The starting design is a 63-residue minibinder with three helices, and the prediction gives it no reliable position on its target, subunit F of the V-type ATP synthase from Candidatus Nanohaloarchaea.

Target: MRSIATLGTKDFNLGFKLAGVDKTYTDTSEFEQILDEGRHGILVVQGDTYQELPGRLRERADSSAEPVVVPLSEEAESERLDRKIKQAIGTDITE

Starting design: SYSPEERFRRLVGDLRRLYRAYEAGDEDEIERIAEEYARGGDPNKDFILDAAAFLIEKLRRRR

Computed backbone of the complex, before any changes:
């Protein structure tokens, strides 16, 4: 079974470390190497960190199958939920 | 209510379940996990539902 890893601030990572996540990262400069090495099954990325990535790297993250990159933040979760609502009803309410 | 450590332990466990289903291409299992959360009061509900939707989207793009 391939591992779960996280990328975010020390505080973001701490909860996952206590929960038994094998590896955490704090430096976004490592992001491309993490994707290239393919050591993890899932990489959970703090939402603010994910939004700060250059568009090229976000595209790589979106297409990555190993690791699967899962962005997580209240803001990102809200936007994804709103996007699903838009897709269901065809109205753009979050411009 | 859950302690902070217990909350994250449950979250990691559920992410592992989602990942196993994703790795197997088992979209139905991802949906079942999401439905378990939709019915419950787990504090990680919104996160797990979001992750499940994201993984289903990725599976569909791979087809």
């Amino acid at each position: 079974m391939r591992s779960i890893a996280t990328l975010g601030t020390k505080d973001f990572n701490l909860g996952f470390k206590l929960a038994g996540v094998d590896k955490t990262y704090t430096d976004t400069s490592e992001f491309e190497q993490i994707l290239d090495e393919g050591r993890h099954g899932i990489l959970v990325v703090q939402g603010d960190t994910y939004q700060e990535l250059p568009g090229r790297l976000r595209e790589r993250a979106d297409s990555s199958a190993e690791p699967v990159v899962v962005p997580l933040s209240e803001e990102a979760e809200s936007e994804r939920l709103d996007r699903k609502i838009k897709q269901a009803i065809g109205t753009d309410i979050t411009e | 209510s859950y302690s902070p450590e217990e909350r994250f332990r449950r979250l990691v466990g559920d992410l592992r379940r989602l990942y196993r289903a994703y790795e197997a291409g088992d979209e139905d299992e991802i949906e079942r996990i999401a439905e378990e959360y939709a019915r419950g009061g787990d504090p990680n509900k919104d996160f797990i539902l979001d992750a499940a939707a994201f993984l289903i989207e990725k599976l569909r793009r791979r087809r």

Every structure and binding effect described here is computed, not measured. Each variant is made from the best design so far, called the template, and all edits are in the binder.

## Variant 1

What does L15A+R16K+Y19E, all in helix 1, do to the starting design?

Result: The variant is a poorer predicted binder and is dropped. Replacing leucine and tyrosine removes nonpolar surface that could be buried, but neither design docks convincingly, so contacts cannot explain the difference.

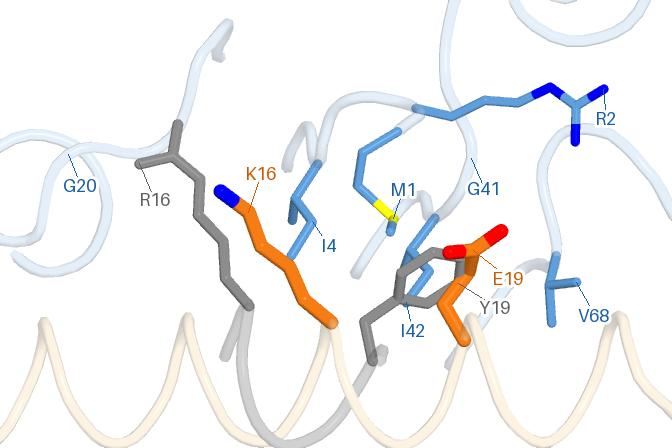
Y19E and R16K near target Met1, Ile4, Gly41 and Ile42, with old side chains gray, new ones orange and target residues blue. Here and below, any dashes link polar atoms that lie close in one sampled model; only those that persist from model to model count as bonds in the text.

## Variant 2

How does E5K+E23M+F54I, spread over helices 1 and 3, compare?

Result: It underperforms in silico, and the starting design stays. The edits reverse one charge, remove another and trade an aromatic ring for a branched chain. With the placement still uncertain, no single one can be blamed.

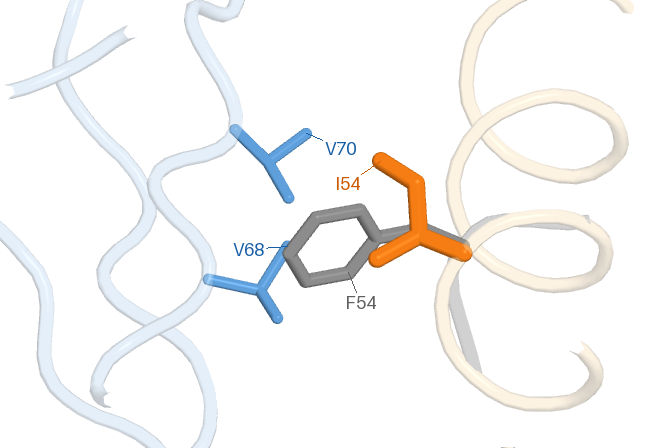
F54I beside target Val68 and Val70, with the old binder laid onto the new pose.

## Variant 3

What about L15H+K58R, with one edit in helix 1 and one in helix 3?

Result: This pair is inferior by the score and is set aside. Histidine makes binder position 15 more polar, while arginine preserves the positive charge at 58. Again there is no dependable interface to inspect.

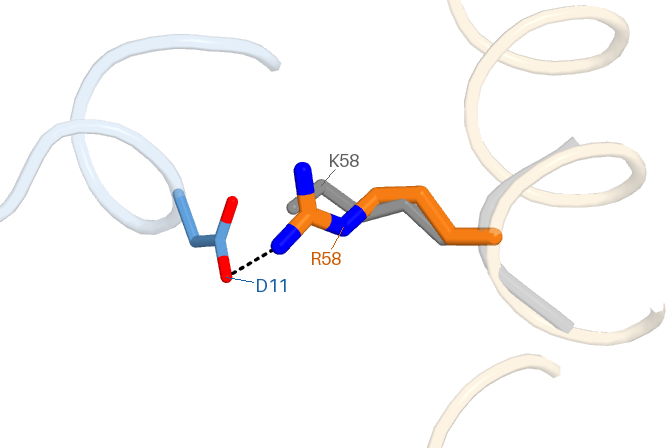
K58R near target Asp11, with the old binder laid onto the new pose.

## Variant 4

What happens with K58R alone?

Result: The variant is a better predicted binder and becomes the template. A defined pose appears, in which binder Arg58 hydrogen-bonds to the backbone of target Asp62 and Ser64 and lies against Val68. Arginine's broad guanidinium group can bridge backbone carbonyls more readily than lysine's amine, which may anchor helix 3. The comparison also identifies L15H as the liability in variant 3.

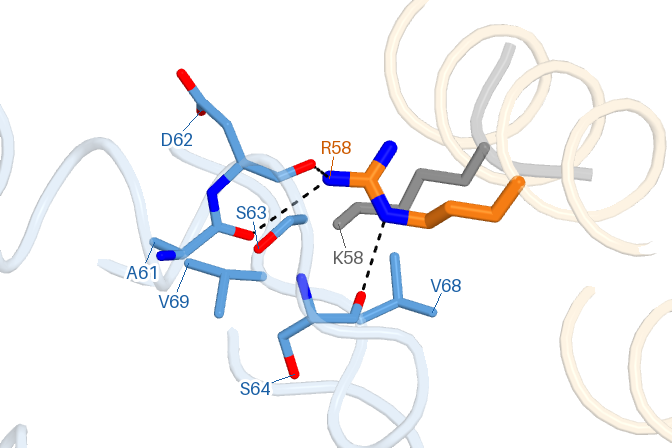
K58R among target Ala61, Asp62, Ser63, Ser64 and Val68.

## Variant 5

How does the template respond to F8M+A51L+L55I, which exchanges nonpolar residues in helices 1 and 3?

Result: The variant underperforms in silico and is not kept. In the template, binder Phe8 rests on target Gly15 and Phe16, Ala51 on Val70, and Leu55 on Val68. After the edits, the pose becomes uncertain. Leucine may be too large at 51, or isoleucine the wrong shape at 55, but the effects are not separated.

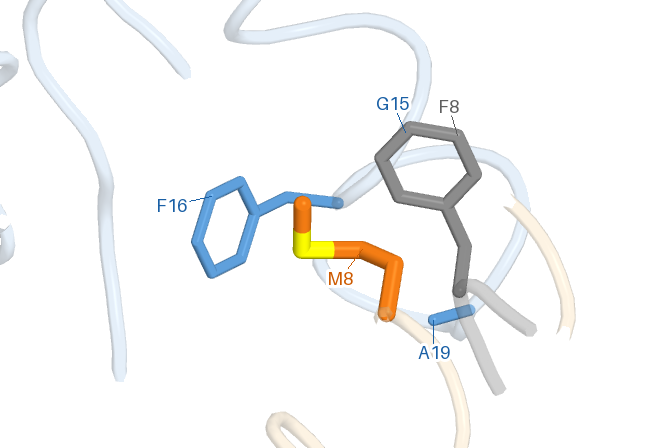
F8M beside target Gly15, Phe16 and Ala19.

## Variant 6

What follows from R61Q, near the end of helix 3?

Result: A poorer predicted binder follows, so Arg61 stays. This binder arginine only grazes target Ser63, yet with glutamine the design no longer docks reliably. So light a contact hardly explains the outcome, though the positive charge may help near the target's acidic Asp62.

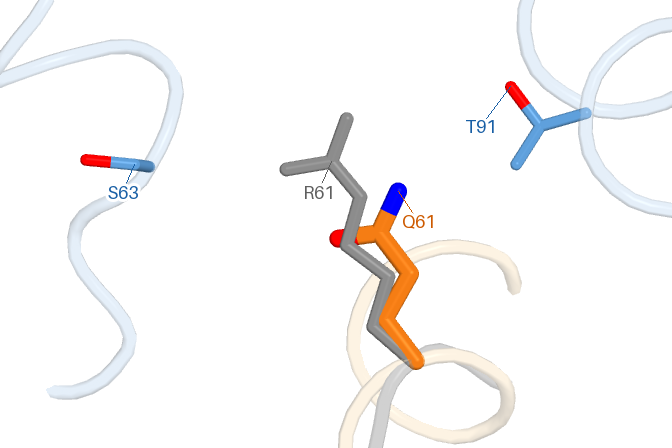
R61Q with target Ser63 and Thr91, the variant laid onto the earlier design's pose.

## Variant 7

How does N44F, in the loop before helix 3, fare?

Result: It is far superior by the score and joins K58R in the template. Binder Asn44 has no lasting contact with the target, whereas Phe44 settles against target Leu72. The ring probably covers exposed hydrophobic surface that a short, polar amide cannot use.

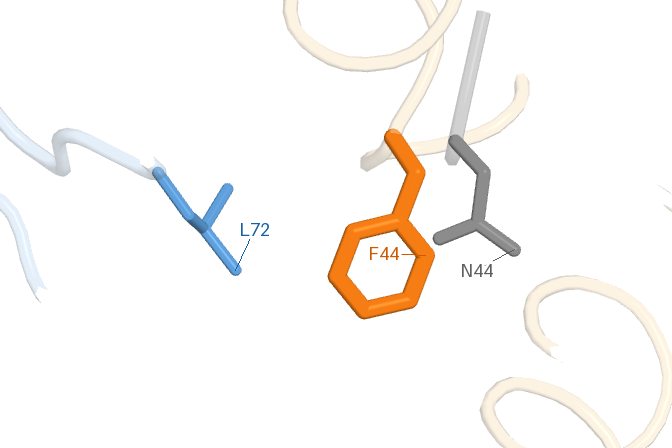
N44F next to target Leu72.

## Variant 8

What is the effect of F47T, early in helix 3?

Result: The variant is a much poorer predicted binder and is discarded. Binder Phe47 spans target Val44, Val70, Pro71 and Leu72. Threonine keeps Val70 and Leu72 and adds a hydrogen bond to the Ser73 backbone, but misses the others.

Farther away, binder Tyr22 loses target Ala65 and Val68, and binder Phe54 loses Val70, although binder Val12 gains target Phe16. The large ring seems to seat the whole binder in a way the new hydrogen bond cannot.

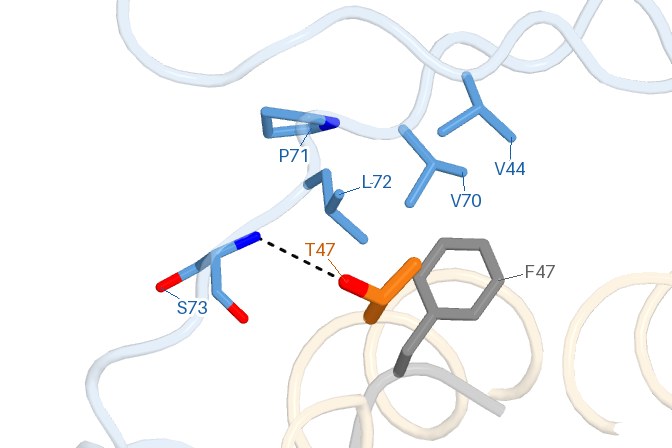
F47T with target Val44, Val70, Pro71, Leu72 and Ser73.

## Variant 9

What does R62W do at the binder's C-terminal end?

Result: It underperforms by a wide margin in silico, and the template is unchanged. Binder Arg62 just brushes target Ala65, and tryptophan finds no consistent partner. This small contact change leaves the size of the drop unexplained.

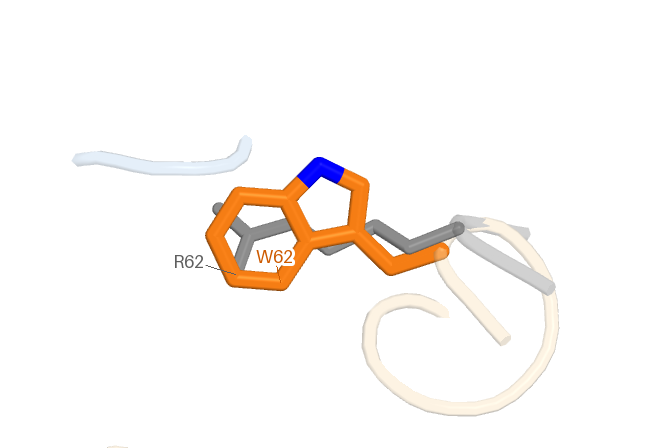
R62W, with the old binder laid onto the new pose and no target residue close enough to be drawn.

## Variant 10

How does L11I+Y22P+A51K, across helices 1 and 3, turn out?

Result: The combination is far inferior by the score and is dropped. In the template, binder Leu11 meets target Phe16, Tyr22 hydrogen-bonds to the Ala65 backbone and leans on Val68, and Ala51 touches Val70. The variant has no trustworthy pose. Proline removes the tyrosine hydroxyl and can disrupt a helix, while lysine brings bulk and charge to a nonpolar contact. Either could be responsible, and L11I may contribute too.

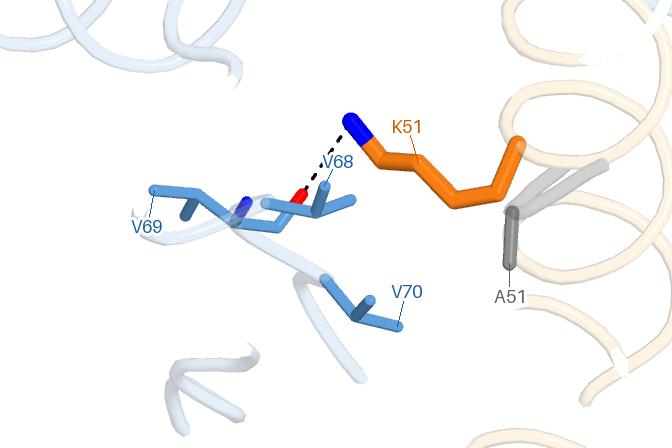
A51K facing target Val68, Val69 and Val70.

## Variant 11

What comes of Y19A, in helix 1?

Result: A much poorer predicted binder comes of it, so Tyr19 remains. The binder's tyrosine lies across target Ser3, Gly41 and Ile42, while alanine reaches only Ile42. Binder Arg16 picks up target Ile4 without making up the loss. Glycine has no side chain, so this patch plausibly offers room that a broad ring fills well.

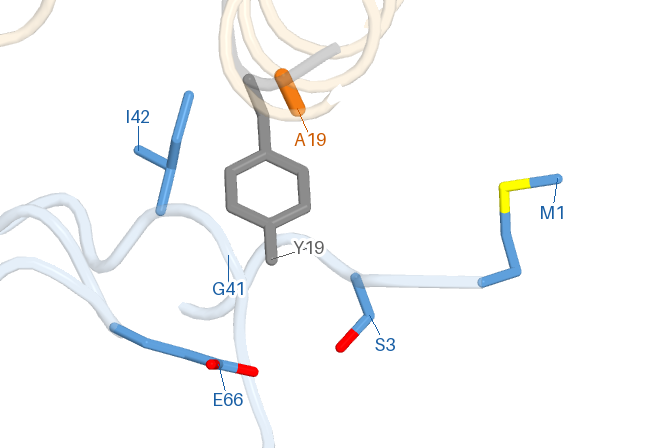
Y19A near target Ser3, Gly41 and Ile42.

## Variant 12

Where does F8M+R16H+R20L, all in helix 1, stand?

Result: It outperforms the template in silico, and all three edits are carried forward. Binder Met8 keeps the phenylalanine's contacts with target Gly15 and Phe16. Position 16 exchanges a hydrogen bond to the target's Gly20 backbone for contact with Met1, and binder Val12 gains Met1 and Phe16. Neither residue at position 20 engages the target steadily.

Helix 1 may fit more snugly, though no edit can be credited alone. Methionine at 8 is tolerated here, which shifts suspicion in variant 5 toward A51L or L55I.

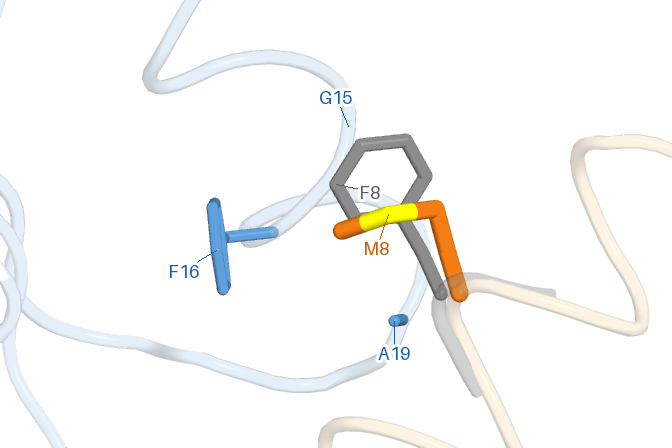
F8M against target Gly15, Phe16 and Ala19.

## Variant 13

What does Y2L+D50L, at the N-terminus and in helix 3, bring?

Result: This variant is superior by the score and becomes the template. Binder position 2 has no stable target contact before or after. Asp50 only skims target Val70, but Leu50 nestles among Val70, Pro71, Leu81 and Ile85. Binder Leu49 also gains target Ile85, and Ala53 gains Ile89.

Burying a carboxylate among nonpolar groups is costly, whereas leucine suits such a pocket. D50L is therefore the likelier cause, although it is not tested alone.

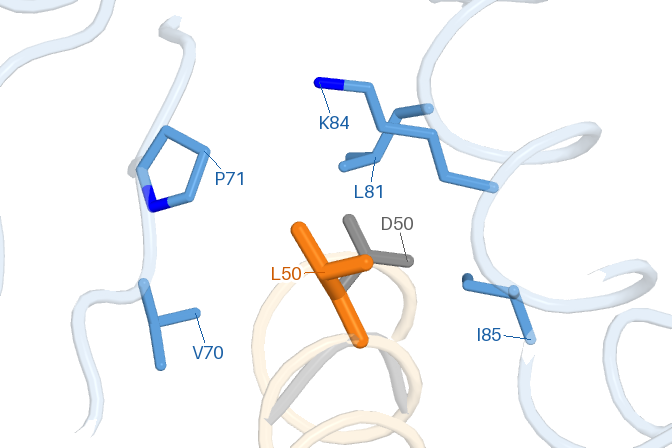
D50L among target Val70, Pro71, Leu81 and Ile85, with the old binder laid onto the new pose.

## Variant 14

What happens when F44V changes the loop before helix 3?

Result: The design becomes a far poorer predicted binder, and Phe44 is retained. Valine loses the contact with target Leu72. Binder Phe47 and Leu50 both leave target Pro71, and Ala53 leaves Ile89, while Phe54 gains Pro71 and Arg58 gains close contact with Asp62. Helix 3 appears to shift. Since neither asparagine nor valine holds Leu72, position 44 seems to need reach as well as hydrophobicity.

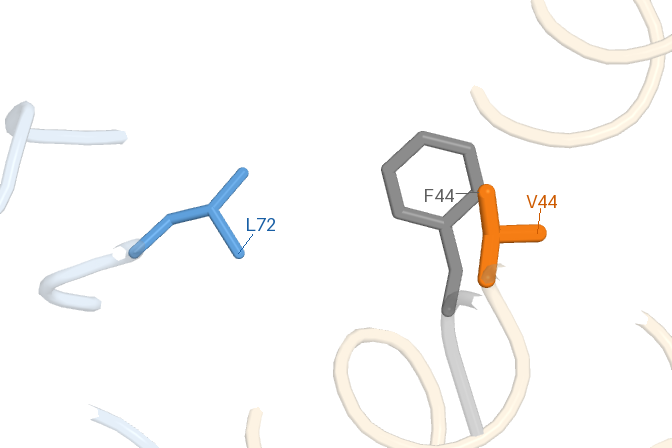
F44V next to target Leu72.

## Variant 15

How does I56M, in helix 3, compare?

Result: The variant is about level with the template by the score and is not adopted. Binder Ile56 makes only glancing contact with target Ile89, and methionine makes none that persists. Binder Leu49 also loses target Ile85. Position 56 seems peripheral enough to accept either side chain.

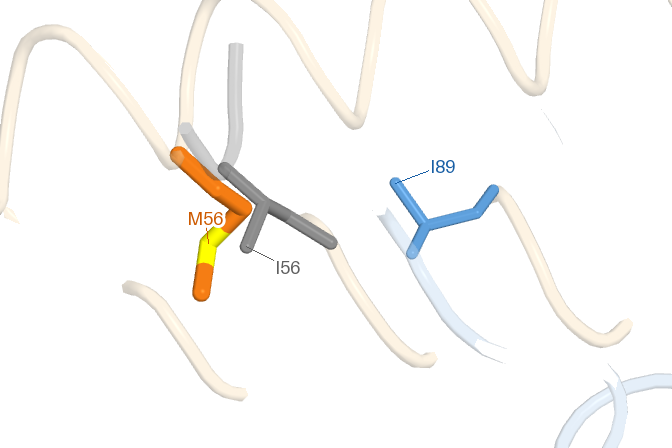
I56M near target Ile89.

## Variant 16

What does D46S+F47R+L50H do to the start of helix 3?

Result: It heavily underperforms in silico and is discarded. Binder position 46 trades a faint contact with target Ile85 for one with Glu77. Arg47 keeps Leu72 but leaves Val44, Val70 and Pro71 for Ser73 and Glu74. His50 keeps Leu81 and Ile85 but exchanges Val70 and Pro71 for Glu77.

Binder Val12, Phe44 and Ala51 also lose contacts, while His16, Phe54 and Arg58 gain some. The polar replacements appear to turn from the hydrophobic strand toward acidic residues, a costly trade whose blame cannot be divided among the edits.

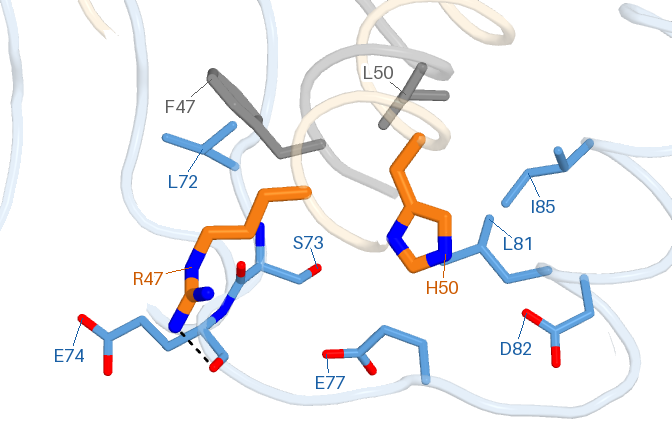
F47R and L50H with target Leu72, Ser73, Glu74, Glu77, Leu81 and Ile85.

## Variant 17

How does L15F+L49I, in helices 1 and 3, fare?

Result: The pair is much inferior by the score, and the template stands. Binder Leu15 ordinarily touches target Ile4, and Leu49 touches Ile85, Ile93 and Thr94, but the variant cannot be placed with confidence. Phenylalanine may crowd position 15, consistent with the cost of another ring, histidine, there. Isoleucine's different branching may also spoil the fit at 49.

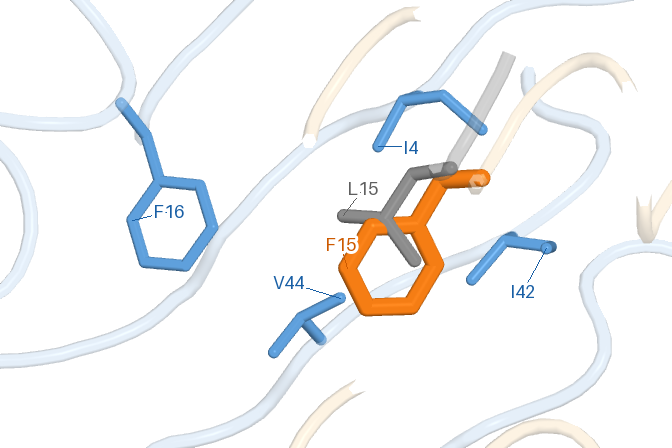
L15F among target Ile4, Phe16, Ile42 and Val44.

## The resulting design

The best design overall is variant 13, carrying Y2L+F8M+R16H+R20L+N44F+D50L+K58R. It is a far better predicted binder than the starting design, with a confidently modelled interface.

Final design: SLSPEERMRRLVGDLHRLYLAYEAGDEDEIERIAEEYARGGDPFKDFILLAAAFLIERLRRRR

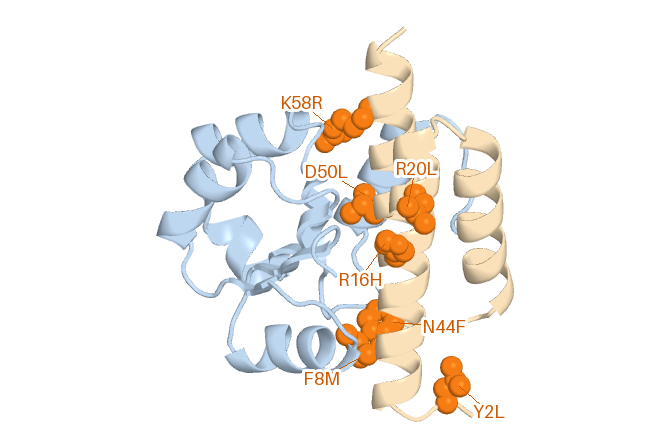
The whole final complex, with the target pale blue, the binder pale orange and side chains that differ from the start shown as orange spheres.

## What this target wants

The predictions favor broad hydrophobic coverage of the target strand from Val68 to Leu72. Binder positions 44 and 47 do best with large aromatic rings, Phe44 reaching target Leu72 and Phe47 spanning Val44, Val70, Pro71 and Leu72. Binder Ala51, Phe54 and Leu55 continue along that strand. Leucine appears to suit position 50, between the strand and target Leu81 and Ile85, with binder Leu49 and Ala53 extending the cover to Ile93 and Ile89.

On helix 1, the predictions favor tyrosine at 19, over target Gly41 and Ile42, and leucine at 15, against Ile4. Nonpolar binder residues at 8, 11 and 12 surround target Phe16.

At the rim, the modelled interface relies on polar groups. Binder Arg58 bonds to the backbone of target Ala61, Asp62 and Ser64, Arg61 to that of Asp62, and Tyr22 to that of Ala65.

The predictions argue against shrinking the rings at 19, 44 or 47, putting histidine at 15, or replacing Arg61 with glutamine or Arg62 with tryptophan. Less certainly, because the evidence comes from combined edits, they also disfavor polar or charged residues at 50, bulk at 51 and proline at 22.